The target is a universal stress protein from Myxococcota, and the binder is a 64-residue minibinder.

Target sequence: MRRIEMILVPIDFGPPSDHALDFAVDLAESLDAKVHVISAFQLPIVGFPDGVLVASADVATRLVQSTEAALKRAAERHRDRKVVLTTHIEQGDPREVILSVAKDVRADLIVMGTHGRKGLARALVGSVAEAVLRTAEVPVVTVH

Starting binder sequence: MKIEKTDDEIEISYKPGDEEAMKKAFKLAQEIAKKNPEYDRLSVISKYDRKGEERNVIRLKKRN

Backbone model:
């Protein structure tokens, strides 16, 4: 029987991802599992040869600080639950970094929202969720 | 601020809630990555439990 000990939750702080986190925490408490939350950001890579895009170094710092504050608020919402919660801010395309972090933490399950913050309505599933569903090597639960 | 290195990771620990400490750690991580291009994954990781303990780390990891 497969045990679920590690649950990964991608979050962009829109309602579907917030609902996904709430669901994952409920499930993790039931299963005595741990939760990893991932927020991905995309900035021009610091390693570009000319370094000019690194004027974004200050922007990247401010974005990371803002994201960390949002993740801390999300973690505080669940502070009284019997769940260990680890947050990850990752640089890169969310479609790629979600799977990379899933492997890094040995996630047994991914729980994610069906759409991001923009929720452009006409699609059944957002592009990040679609990519994860197509390529994940573990079960994926989608939450609206 | 504490720096730890293993075979494929460099971790910079900094005090939670200290904005200047985080800024300093992030700047140091970017400088290390610039001089060591084999480290191309940057992660900011925080752990929370029921006791409210926080540990904040910036981690550089090697490609592959």
């Amino acid at each position: 029987m497969r045990r679920i000990e590690m649950i990964l939750v991608p979050i962009d702080f829109g309602p579907p991802s917030d609902h996904a986190l709430d669901f994952a925490v409920d499930l993790a408490e039931s299963l005595d599992a741990k939760v990893h939350v991932i927020s991905a950001f995309q900035l021009p890579i610091v390693g570009f040869p000319d370094g000019v895009l690194v004027a974004s170094a200050d922007v990247a710092t401010r974005l990371v600080q803002s994201t960390e504050a949002a993740l801390k608020r999300a973690a505080e919402r669940h502070r009284d639950r019997k769940v260990v919660l680890t947050t990850h801010i990752e640089q890169g395309d969310p479609r790629e970094v979600i799977l990379s972090v899933a492997k890094d933490v040995r996630a047994d399950l991914i729980v994610m929202g069906t759409h991001g913050r923009k929720g452009l309505a006409r699609a059944l599933v957002g592009s990040v969720a679609e990519a994860v569903l197509r390529t994940a090597e573990v079960p994926v639960v989608t939450v609206h | 601020m504490k720096i730890e290195k293993t075979d494929d990771e460099i971790e910079i620990s900094y005090k939670p809630g200290d904005e200047e400490a985080m800024k300093k750690a992030f700047k140091l991580a970017q400088e290390i990555a610039k001089k060591n291009p084999e480290y191309d994954r940057l992660s900011v990781i925080s752990k929370y439990d029921r006791k409210g303990e926080e540990r904040n780390v910036i981690r550089l990891k090697k490609r592959n």

Every structure described here is a computed model, and every change in binding is a prediction that no experiment has tested.

## Variant 1: K23E

The starting design serves as the first current lead. Its K23 lies on helix 1 and packs against T61 of the target. The substitution K23E reverses the charge of this side chain while keeping it long and polar.

The model sees no real difference in binding, and the starting design remains the current lead. E23 still packs on T61, while N56, on strand 4 of the binder, loses its hydrogen bond to the target's E68. A likely reason for the neutral result is that the contact with T61 depends little on the sign of the charge, since T61 is itself uncharged.

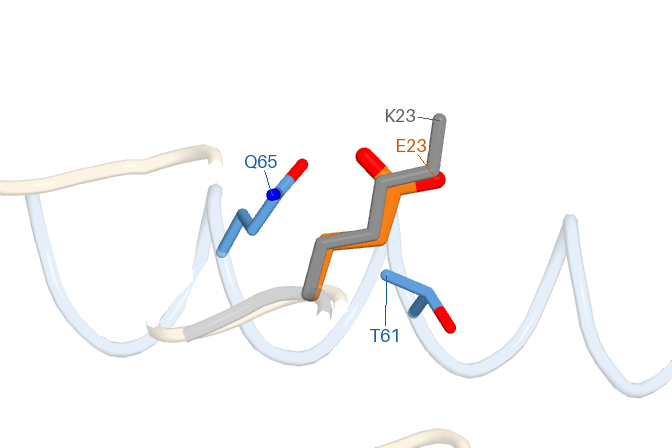
Close-up of K23E, with the old side chain in gray, the new one in orange and target residues T61 and Q65 in blue. The close-ups each come from a single predicted structure, whose polar contacts are dashed; a bond that most other predictions lack is treated as absent in the text.

## Variant 2: R50P

R50 sits in a binder loop, where it packs on R81 and K82 of the target. Its positive charge therefore lies close to another positive charge, that of K82. The substitution R50P replaces it with a compact, uncharged side chain.

This variant is more likely to bind, by the model, and becomes the current lead. P50 packs on K82, V83 and V84, and the neighboring Y48 gains a contact with L85. The improvement probably reflects the removal of like-charge repulsion, together with a nonpolar side chain meeting two valines.

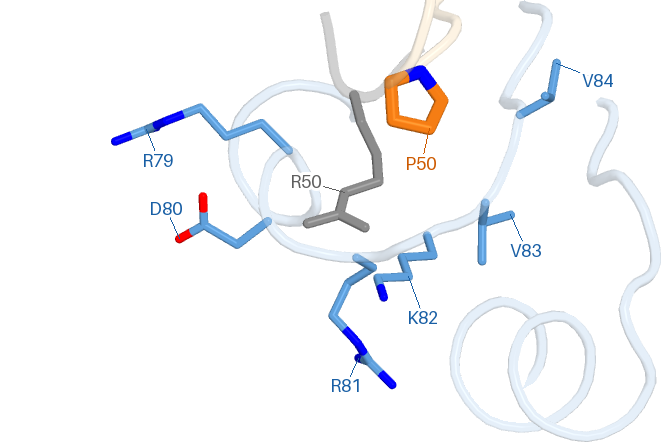
Close-up of R50P, with target residues R79, D80, R81, K82, V83 and V84.

## Variant 3: M22L/E53F

Two substitutions are made together. M22, on helix 1, packs on V64 and Q65 of the target; E53, in a loop, has no steady contact with it. M22L keeps a nonpolar side chain of similar size, whereas E53F exchanges an acid for a large aromatic ring.

The pair is predicted to weaken binding, so the R50P design stays the current lead. L22 packs on T61 and V64, and F53 still finds no steady partner. The whole pose shifts: K23 gains a salt bridge with D58, but Y48 loses L85 and T87, and P50 loses K82. Those losses may account for the result, though the model does not show which substitution causes the shift.

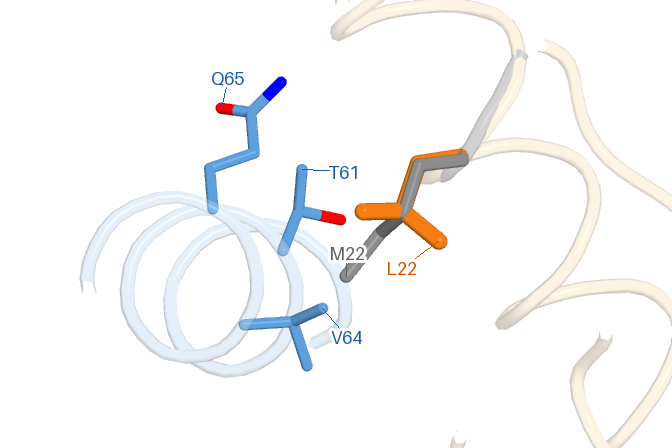
Close-up of M22L, with the old binder laid onto the new pose and target residues T61, V64 and Q65.

## Variant 4: G17E/M22S

Here M22, still packed on V64 and Q65 in the current lead, becomes a serine. At the same time G17, a loop residue without steady target contact, becomes a glutamate.

The double variant is predicted to weaken binding by a large margin, and the current lead is unchanged. Neither S22 nor E17 makes a steady contact. Farther away, R41 loses its salt bridge with D104, and S43 trades its hydrogen bond to E90 for simple packing. Serine is small and polar, so it probably cannot replace the nonpolar surface that methionine offers V64, but the contribution of G17E remains unknown.

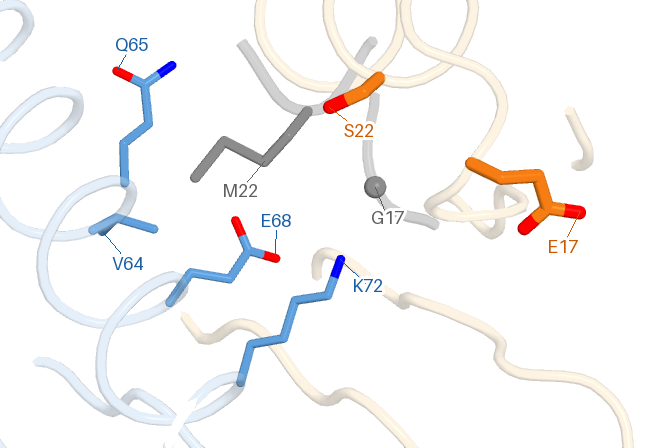
Close-up of M22S and G17E, with target residues V64, Q65, E68 and K72.

## Variant 5: S46I

S46 lies on strand 3, the binder strand that pairs with the target's edge. Its backbone hydrogen-bonds with the backbone of T87. S46I leaves that backbone in place but adds a bulky, nonpolar side chain.

By the model, this variant is far less likely to bind, and the R50P design is kept. The backbone pairing with T87 survives, and I46 packs on E68. However, the pose shifts, and contacts are lost between Y14 and E68, V44 and I89, and K47 and V84. Helix 1 gains some contacts in return, including a salt bridge between K23 and D58. A plausible reason is that a greasy side chain is a poor match for the charged E68.

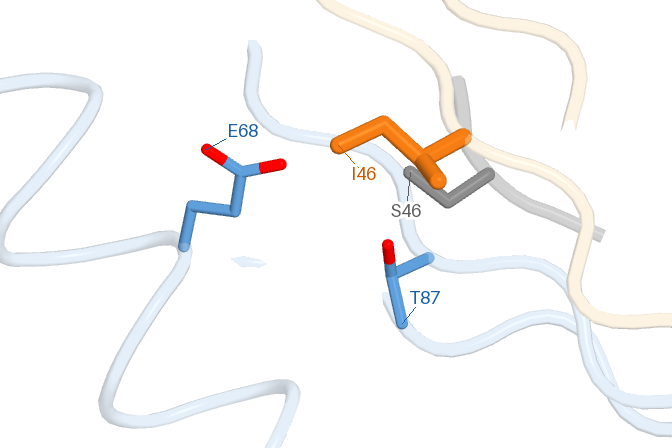
Close-up of S46I, with target residues E68 and T87.

## Variant 6: F26T/R59N

F26, on helix 1, packs on A60, T61 and V64 of the target. R59, on strand 4, only grazes D104. F26T replaces the aromatic ring with a small polar side chain, and R59N removes a positive charge.

Together they are predicted to destabilize the complex severely, and the current lead stands. T26 keeps only T61, N59 has no steady contact, and M22 loses V64. The likely reason is the loss of nonpolar surface against A60 and V64, although R59N may also contribute.

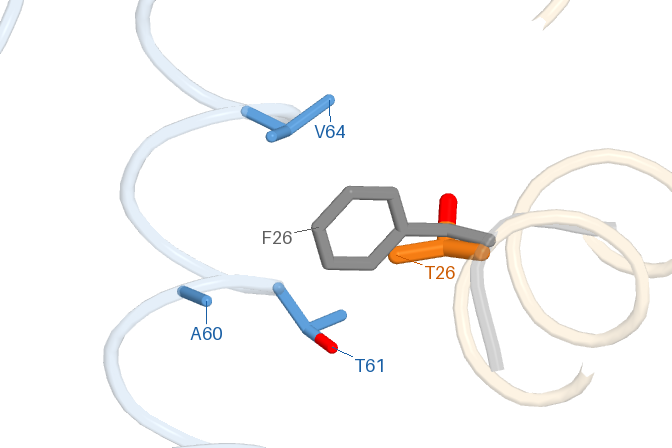
Close-up of F26T, with target residues A60, T61 and V64.

## Variant 7: Y14H/V44Y

Y14, in a loop, hydrogen-bonds to E68. V44, on strand 3, packs on V64 and I89 and pairs with I89 through its backbone. The first substitution swaps one ring for a smaller one; the second puts a large, polar-tipped ring in place of a compact nonpolar side chain.

The combination is less likely to bind, by the model, and is not carried forward. H14 makes no steady contact. Y44 retains V64, I89 and the backbone pairing, and adds E68. Y48 also gains a hydrogen bond to E68, while R41 loses its salt bridge with E90. That lost charge pair may matter, but the two substitutions cannot be judged separately.

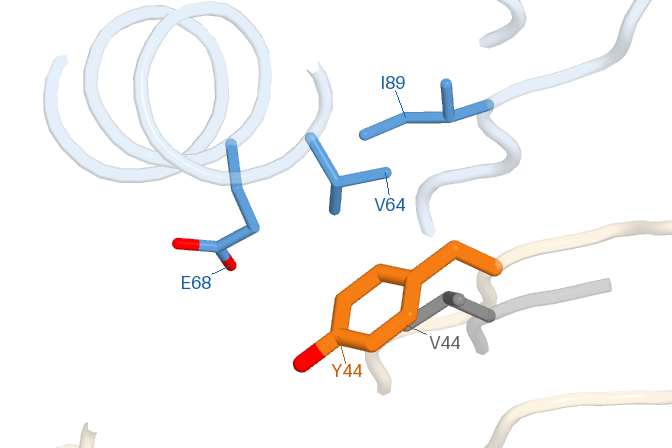
Close-up of V44Y, with target residues V64, E68 and I89.

## Variant 8: F26Y

F26 is changed again, this time alone. In the current lead it packs on A60, T61 and V64. F26Y keeps the aromatic ring and adds a hydroxyl group.

Despite the modest change, the variant is predicted to weaken binding greatly, and the lead does not move. Y26 packs on T61 and V64 but no longer on A60, and R41 loses its salt bridge with D104. The strand gains a backbone hydrogen bond between L42 and Q91. The added polar group may disturb the fit against A60, but the contacts hardly explain so large an effect.

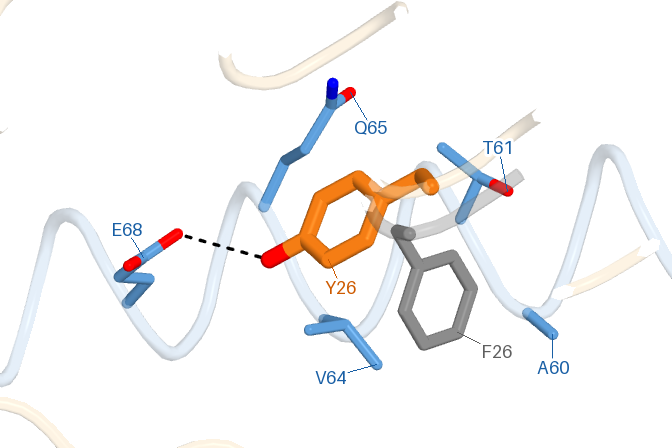
Close-up of F26Y, with target residues A60, T61, V64, Q65 and E68.

## Variant 9: F26A

The same phenylalanine, with its contacts to A60, T61 and V64, is now cut back to alanine. F26A stays nonpolar but removes the ring entirely.

The prediction is weaker binding, and the R50P design remains the current lead. A26 has no steady target contact, and V44 loses its packing on V64. A new salt bridge between R59 and D104 does not make up the difference. Alanine is probably too small to cover the nonpolar patch that the phenylalanine ring fills.

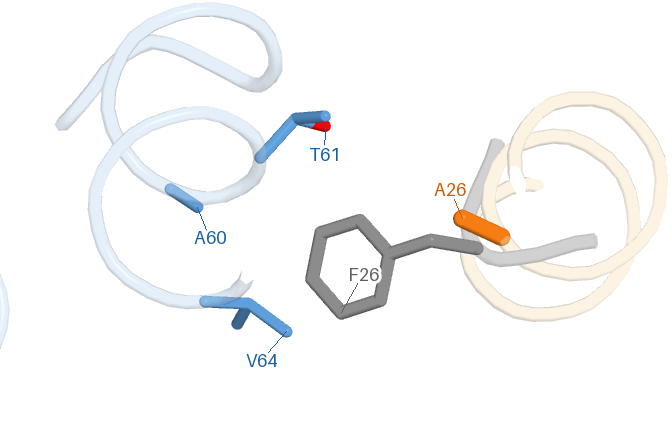
Close-up of F26A, with target residues A60, T61 and V64.

## Variant 10: L42Y/S43R/S46L

Three residues of strand 3 change at once. L42 makes only fleeting contact with I89, E90 and Q91, S43 hydrogen-bonds to E90, and S46 pairs with T87 through its backbone. All three receive larger side chains.

The triple variant is predicted to destabilize the complex by a large margin, leaving the current lead in place. The model does not settle on a reliable binding pose, so there are no new contacts to interpret. Crowding along the strand is one possible reason, but no single substitution can be blamed.

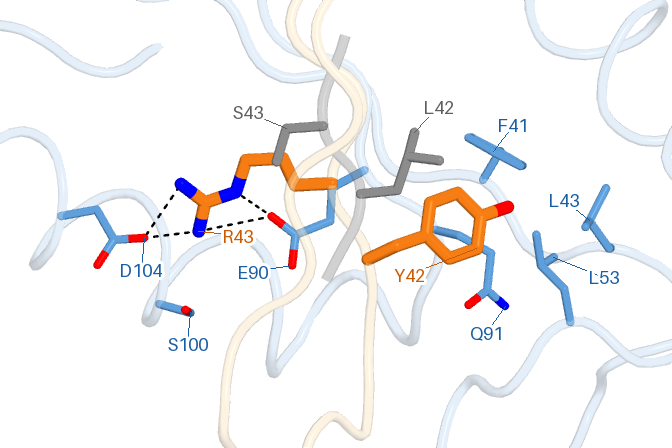
Close-up of S43R and L42Y, with target residues F41, L43, L53, E90, Q91, S100 and D104.

## Variant 11: S43A/I58V

S43, on strand 3, hydrogen-bonds to E90 in the current lead. I58, on strand 4, has no steady target contact. S43A removes a hydroxyl group, and I58V trims a nonpolar side chain slightly.

This pair is predicted to strengthen binding and becomes the new current lead. A43 packs on E90, and V58 still touches nothing on the target. Elsewhere, K27 forms a salt bridge with D58, and R59 forms salt bridges with E90 and D104, while Y14 loses its hydrogen bond to E68. The new pairs of opposite charge may outweigh the lost hydrogen bonds, but the gain belongs to the two substitutions jointly.

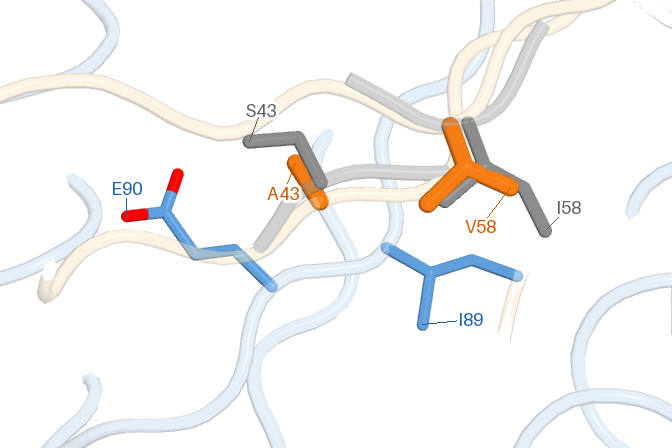
Close-up of S43A and I58V, with target residues I89 and E90.

## Variant 12: V44I/P50K

V44 packs on V64 and I89 and pairs with the backbone of I89. P50 packs on K82, V83 and V84. V44I adds a little nonpolar bulk, and P50K brings a positive charge back to the loop.

The model rates this variant far less likely to bind, and the S43A/I58V design stays the current lead. I44 keeps V64 and the backbone pairing but loses its packing on I89. K50 touches K82 and V84 but not V83. S46 also loses its hydrogen bond to E68, and Y48 loses T87. A second positive charge beside K82 is a likely part of the problem, though V44I may share in it.

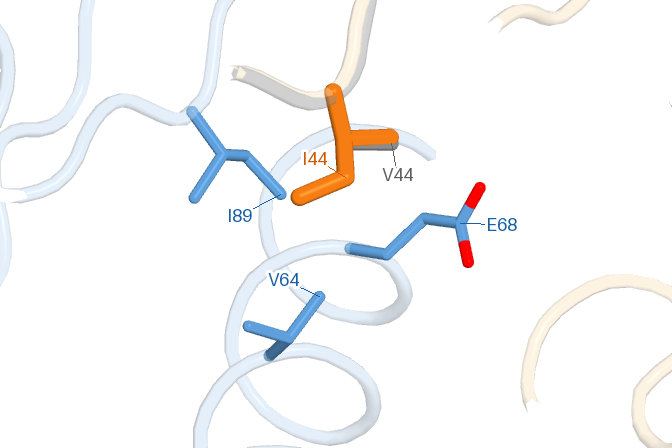
Close-up of V44I, with target residues V64, E68 and I89.

## Variant 13: I45W

I45, on strand 3, packs on H88 of the target. The single substitution I45W replaces it with the largest of the natural side chains.

The variant is predicted to weaken binding drastically, and the lead is retained. No trustworthy pose emerges, so the fate of the contact with H88 is unknown. Tryptophan may simply be too large for the space beside H88.

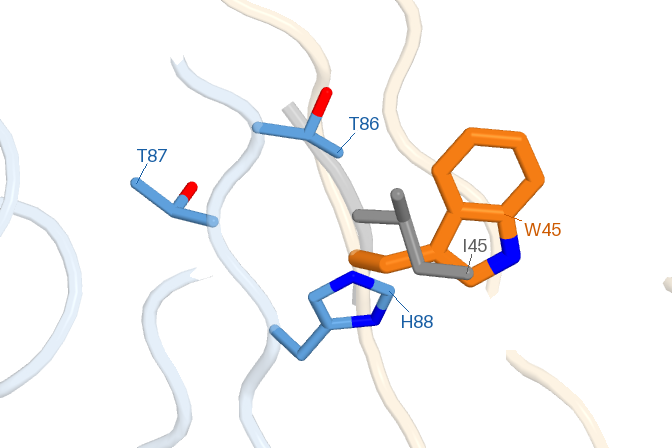
Close-up of I45W, with target residues T86, T87 and H88.

## Variant 14: S46F/R63N

In the current lead, S46 hydrogen-bonds to E68, and its backbone bonds with T87. R63, in a loop near the end of the chain, has no steady target contact. S46F introduces a large aromatic ring, and R63N removes a distant positive charge.

This is another large predicted loss of binding, and the current lead is kept. F46 packs on E68 and I89 and keeps its backbone bonds with T87. V44 loses I89, K47 loses V84, and K27 loses its salt bridge with D58. The ring probably gives E68 a poorer partner than the serine did, with some uncertainty left by R63N.

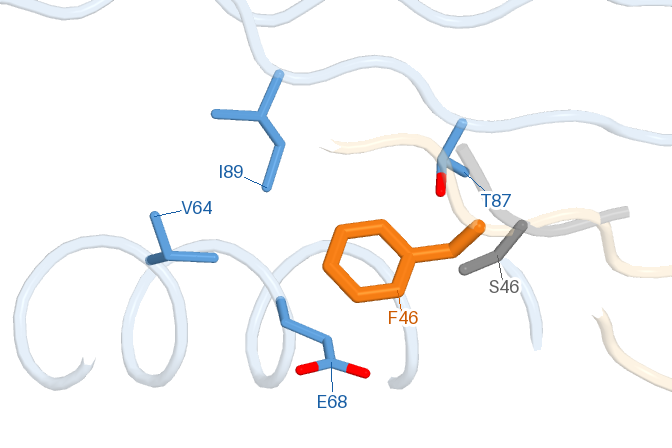
Close-up of S46F, with target residues V64, E68, T87 and I89.

## Variant 15: E19I/V44F

E19, on helix 1, just grazes Q65. V44 packs on V64 and I89, with its backbone paired to I89. E19I makes the first position nonpolar, and V44F places a large ring at the second.

The pair is less likely to bind, by the model, so the lead does not change. I19 packs on Q65. F44 keeps V64 and the backbone pairing but loses its packing on I89. F26 moves off T61 and V64 and onto A57, and K27 gives up its salt bridge with D58. The bulk of F44 may displace its neighbors, although E19I could also play a part.

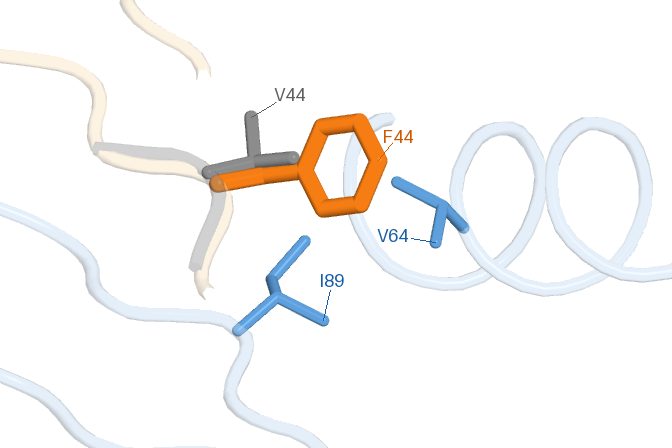
Close-up of V44F, with target residues V64 and I89.

## Variant 16: M22F/F26Y/A43M

Three contact residues change together: M22, which packs on V64 and Q65; F26, which packs on A60, T61 and V64; and A43, which packs on E90. Each new side chain is larger than the old one.

Predicted binding is essentially unchanged, and the current lead stays. F22, Y26 and M43 all keep the contacts of the residues they replace. K23 gains packing on Q65, but R59 loses its salt bridges with E90 and D104. The preserved packing probably explains the neutral result. Notably, tyrosine at position 26 keeps A60 here, which it does not do in the F26Y single variant.

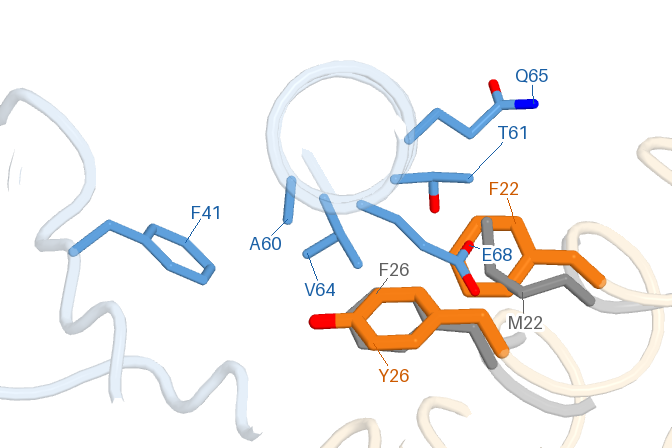
Close-up of F26Y and M22F, with target residues F41, A60, T61, V64, Q65 and E68.

## Variant 17: E19H/L42H/R59M

E19 and L42 make only marginal contacts, with Q65 and with I89, E90 and Q91 respectively. R59 forms salt bridges with E90 and D104. The variant places histidine at the first two positions and an uncharged methionine at the third.

It is predicted to destabilize the complex strongly, and the lead is unaffected. H19 and M59 make no steady contact, while H42 gains a backbone hydrogen bond with Q91. M22 loses V64, F26 loses A60, and K27 loses D58. Losing the charge pairs of R59 may contribute, but the previous variant lost them without penalty, so they cannot be the whole explanation.

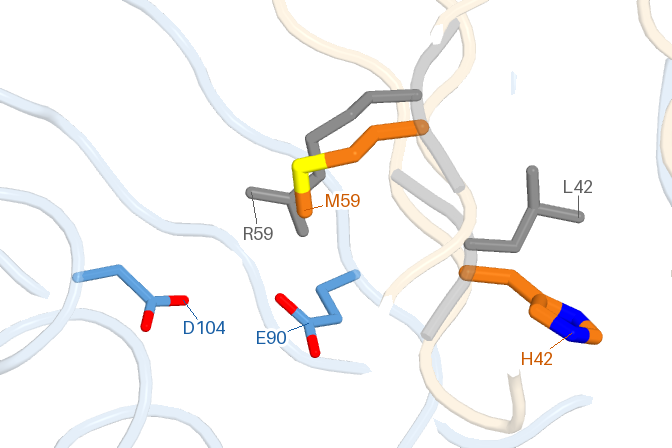
Close-up of L42H and R59M, with target residues E90 and D104.

## Variant 18: I45M

I45, which packs on H88, is changed alone once more. I45M keeps the side chain nonpolar but makes it longer and more flexible.

By the model, the variant is far less likely to bind, and it is set aside. M45 packs on both T86 and H88, so the local contact looks no poorer. The losses lie elsewhere: M22 leaves V64 for E68, K27 loses its salt bridge with D58, and R41 loses its own with D104. A new salt bridge between K61 and E90 does not compensate. The lost charge pairs are a possible reason, but the link to position 45 is unclear.

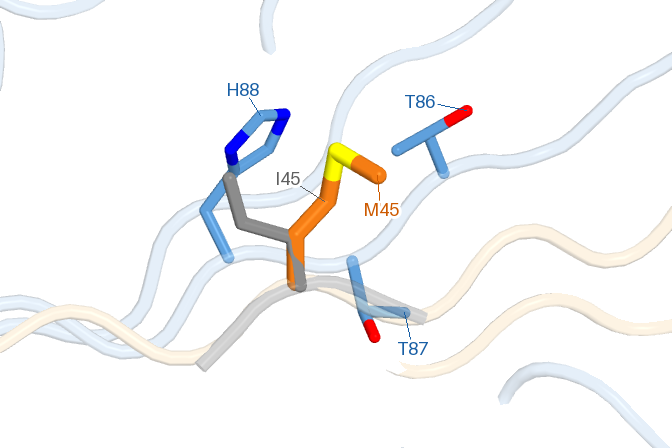
Close-up of I45M, with target residues T86, T87 and H88.

## Variant 19: M22L/A29G/A33K

All three substitutions fall on helix 1. M22 packs on V64 and Q65, while A29 and A33 have no steady target contact. M22L keeps a nonpolar side chain, A29G removes a methyl group, and A33K adds a positive charge.

The variant is predicted to strengthen binding and becomes the new current lead. L22 packs on Q65 and E68 rather than V64, and Q30 gains a hydrogen bond to T61. G29 and K33 still make no steady contact. The new hydrogen bond may help, but the contacts do not show which substitution matters.

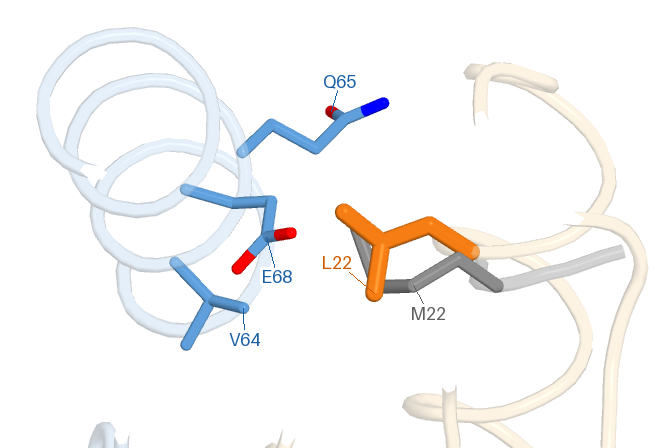
Close-up of M22L, with target residues V64, Q65 and E68.

## The final design

This last lead is the best design overall. It carries R50P, S43A, I58V, M22L, A29G and A33K, and is predicted to bind far more strongly than the starting design.

Final binder sequence: MKIEKTDDEIEISYKPGDEEALKKAFKLGQEIKKKNPEYDRLAVISKYDPKGEERNVVRLKKRN

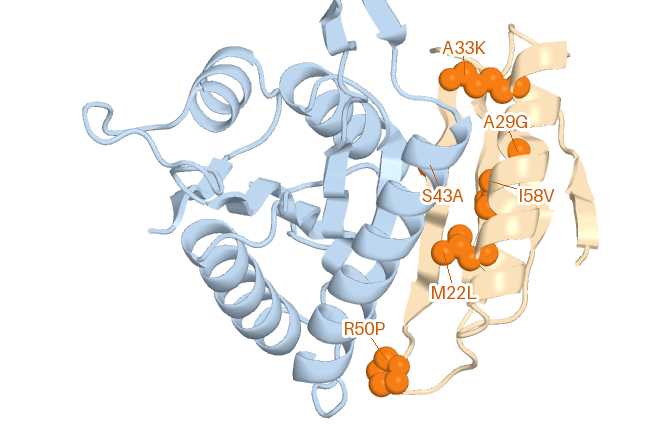
The whole final complex, with the target in pale blue, the binder in pale orange and the side chains that differ from the start shown as orange spheres.

## What this target wants from a binder

The predictions favor a nonpolar face on helix 1 of the binder, set against A60, T61 and V64 of the target. Phenylalanine at position 26 is the safest choice: alanine alone and tyrosine alone both weaken predicted binding, though tyrosine is tolerated in one combination. Position 22 suits a nonpolar side chain. Leucine appears in both a better and a worse variant, so its own value is unsettled.

Strand 3 is the least forgiving region. The predictions favor isoleucine at position 45, beside H88, and serine at 46, near E68 and T87; the larger nonpolar side chains tried at 46 all accompany large losses. Valine at 44 is best kept, although its replacements were always tested alongside other changes. Alanine at 43 is compatible with strong predicted binding.

Charge should complement the target. D58, E90 and D104 are acidic and pair with K27, R41, R59 and K61 in the final model, although the bridges of R59 do not seem essential. Near K82, V83 and V84, the predictions favor the compact, uncharged proline at position 50 over a positive charge. What to avoid, then, is bulk on strand 3, polar or undersized replacements for F26, and positive charge beside K82.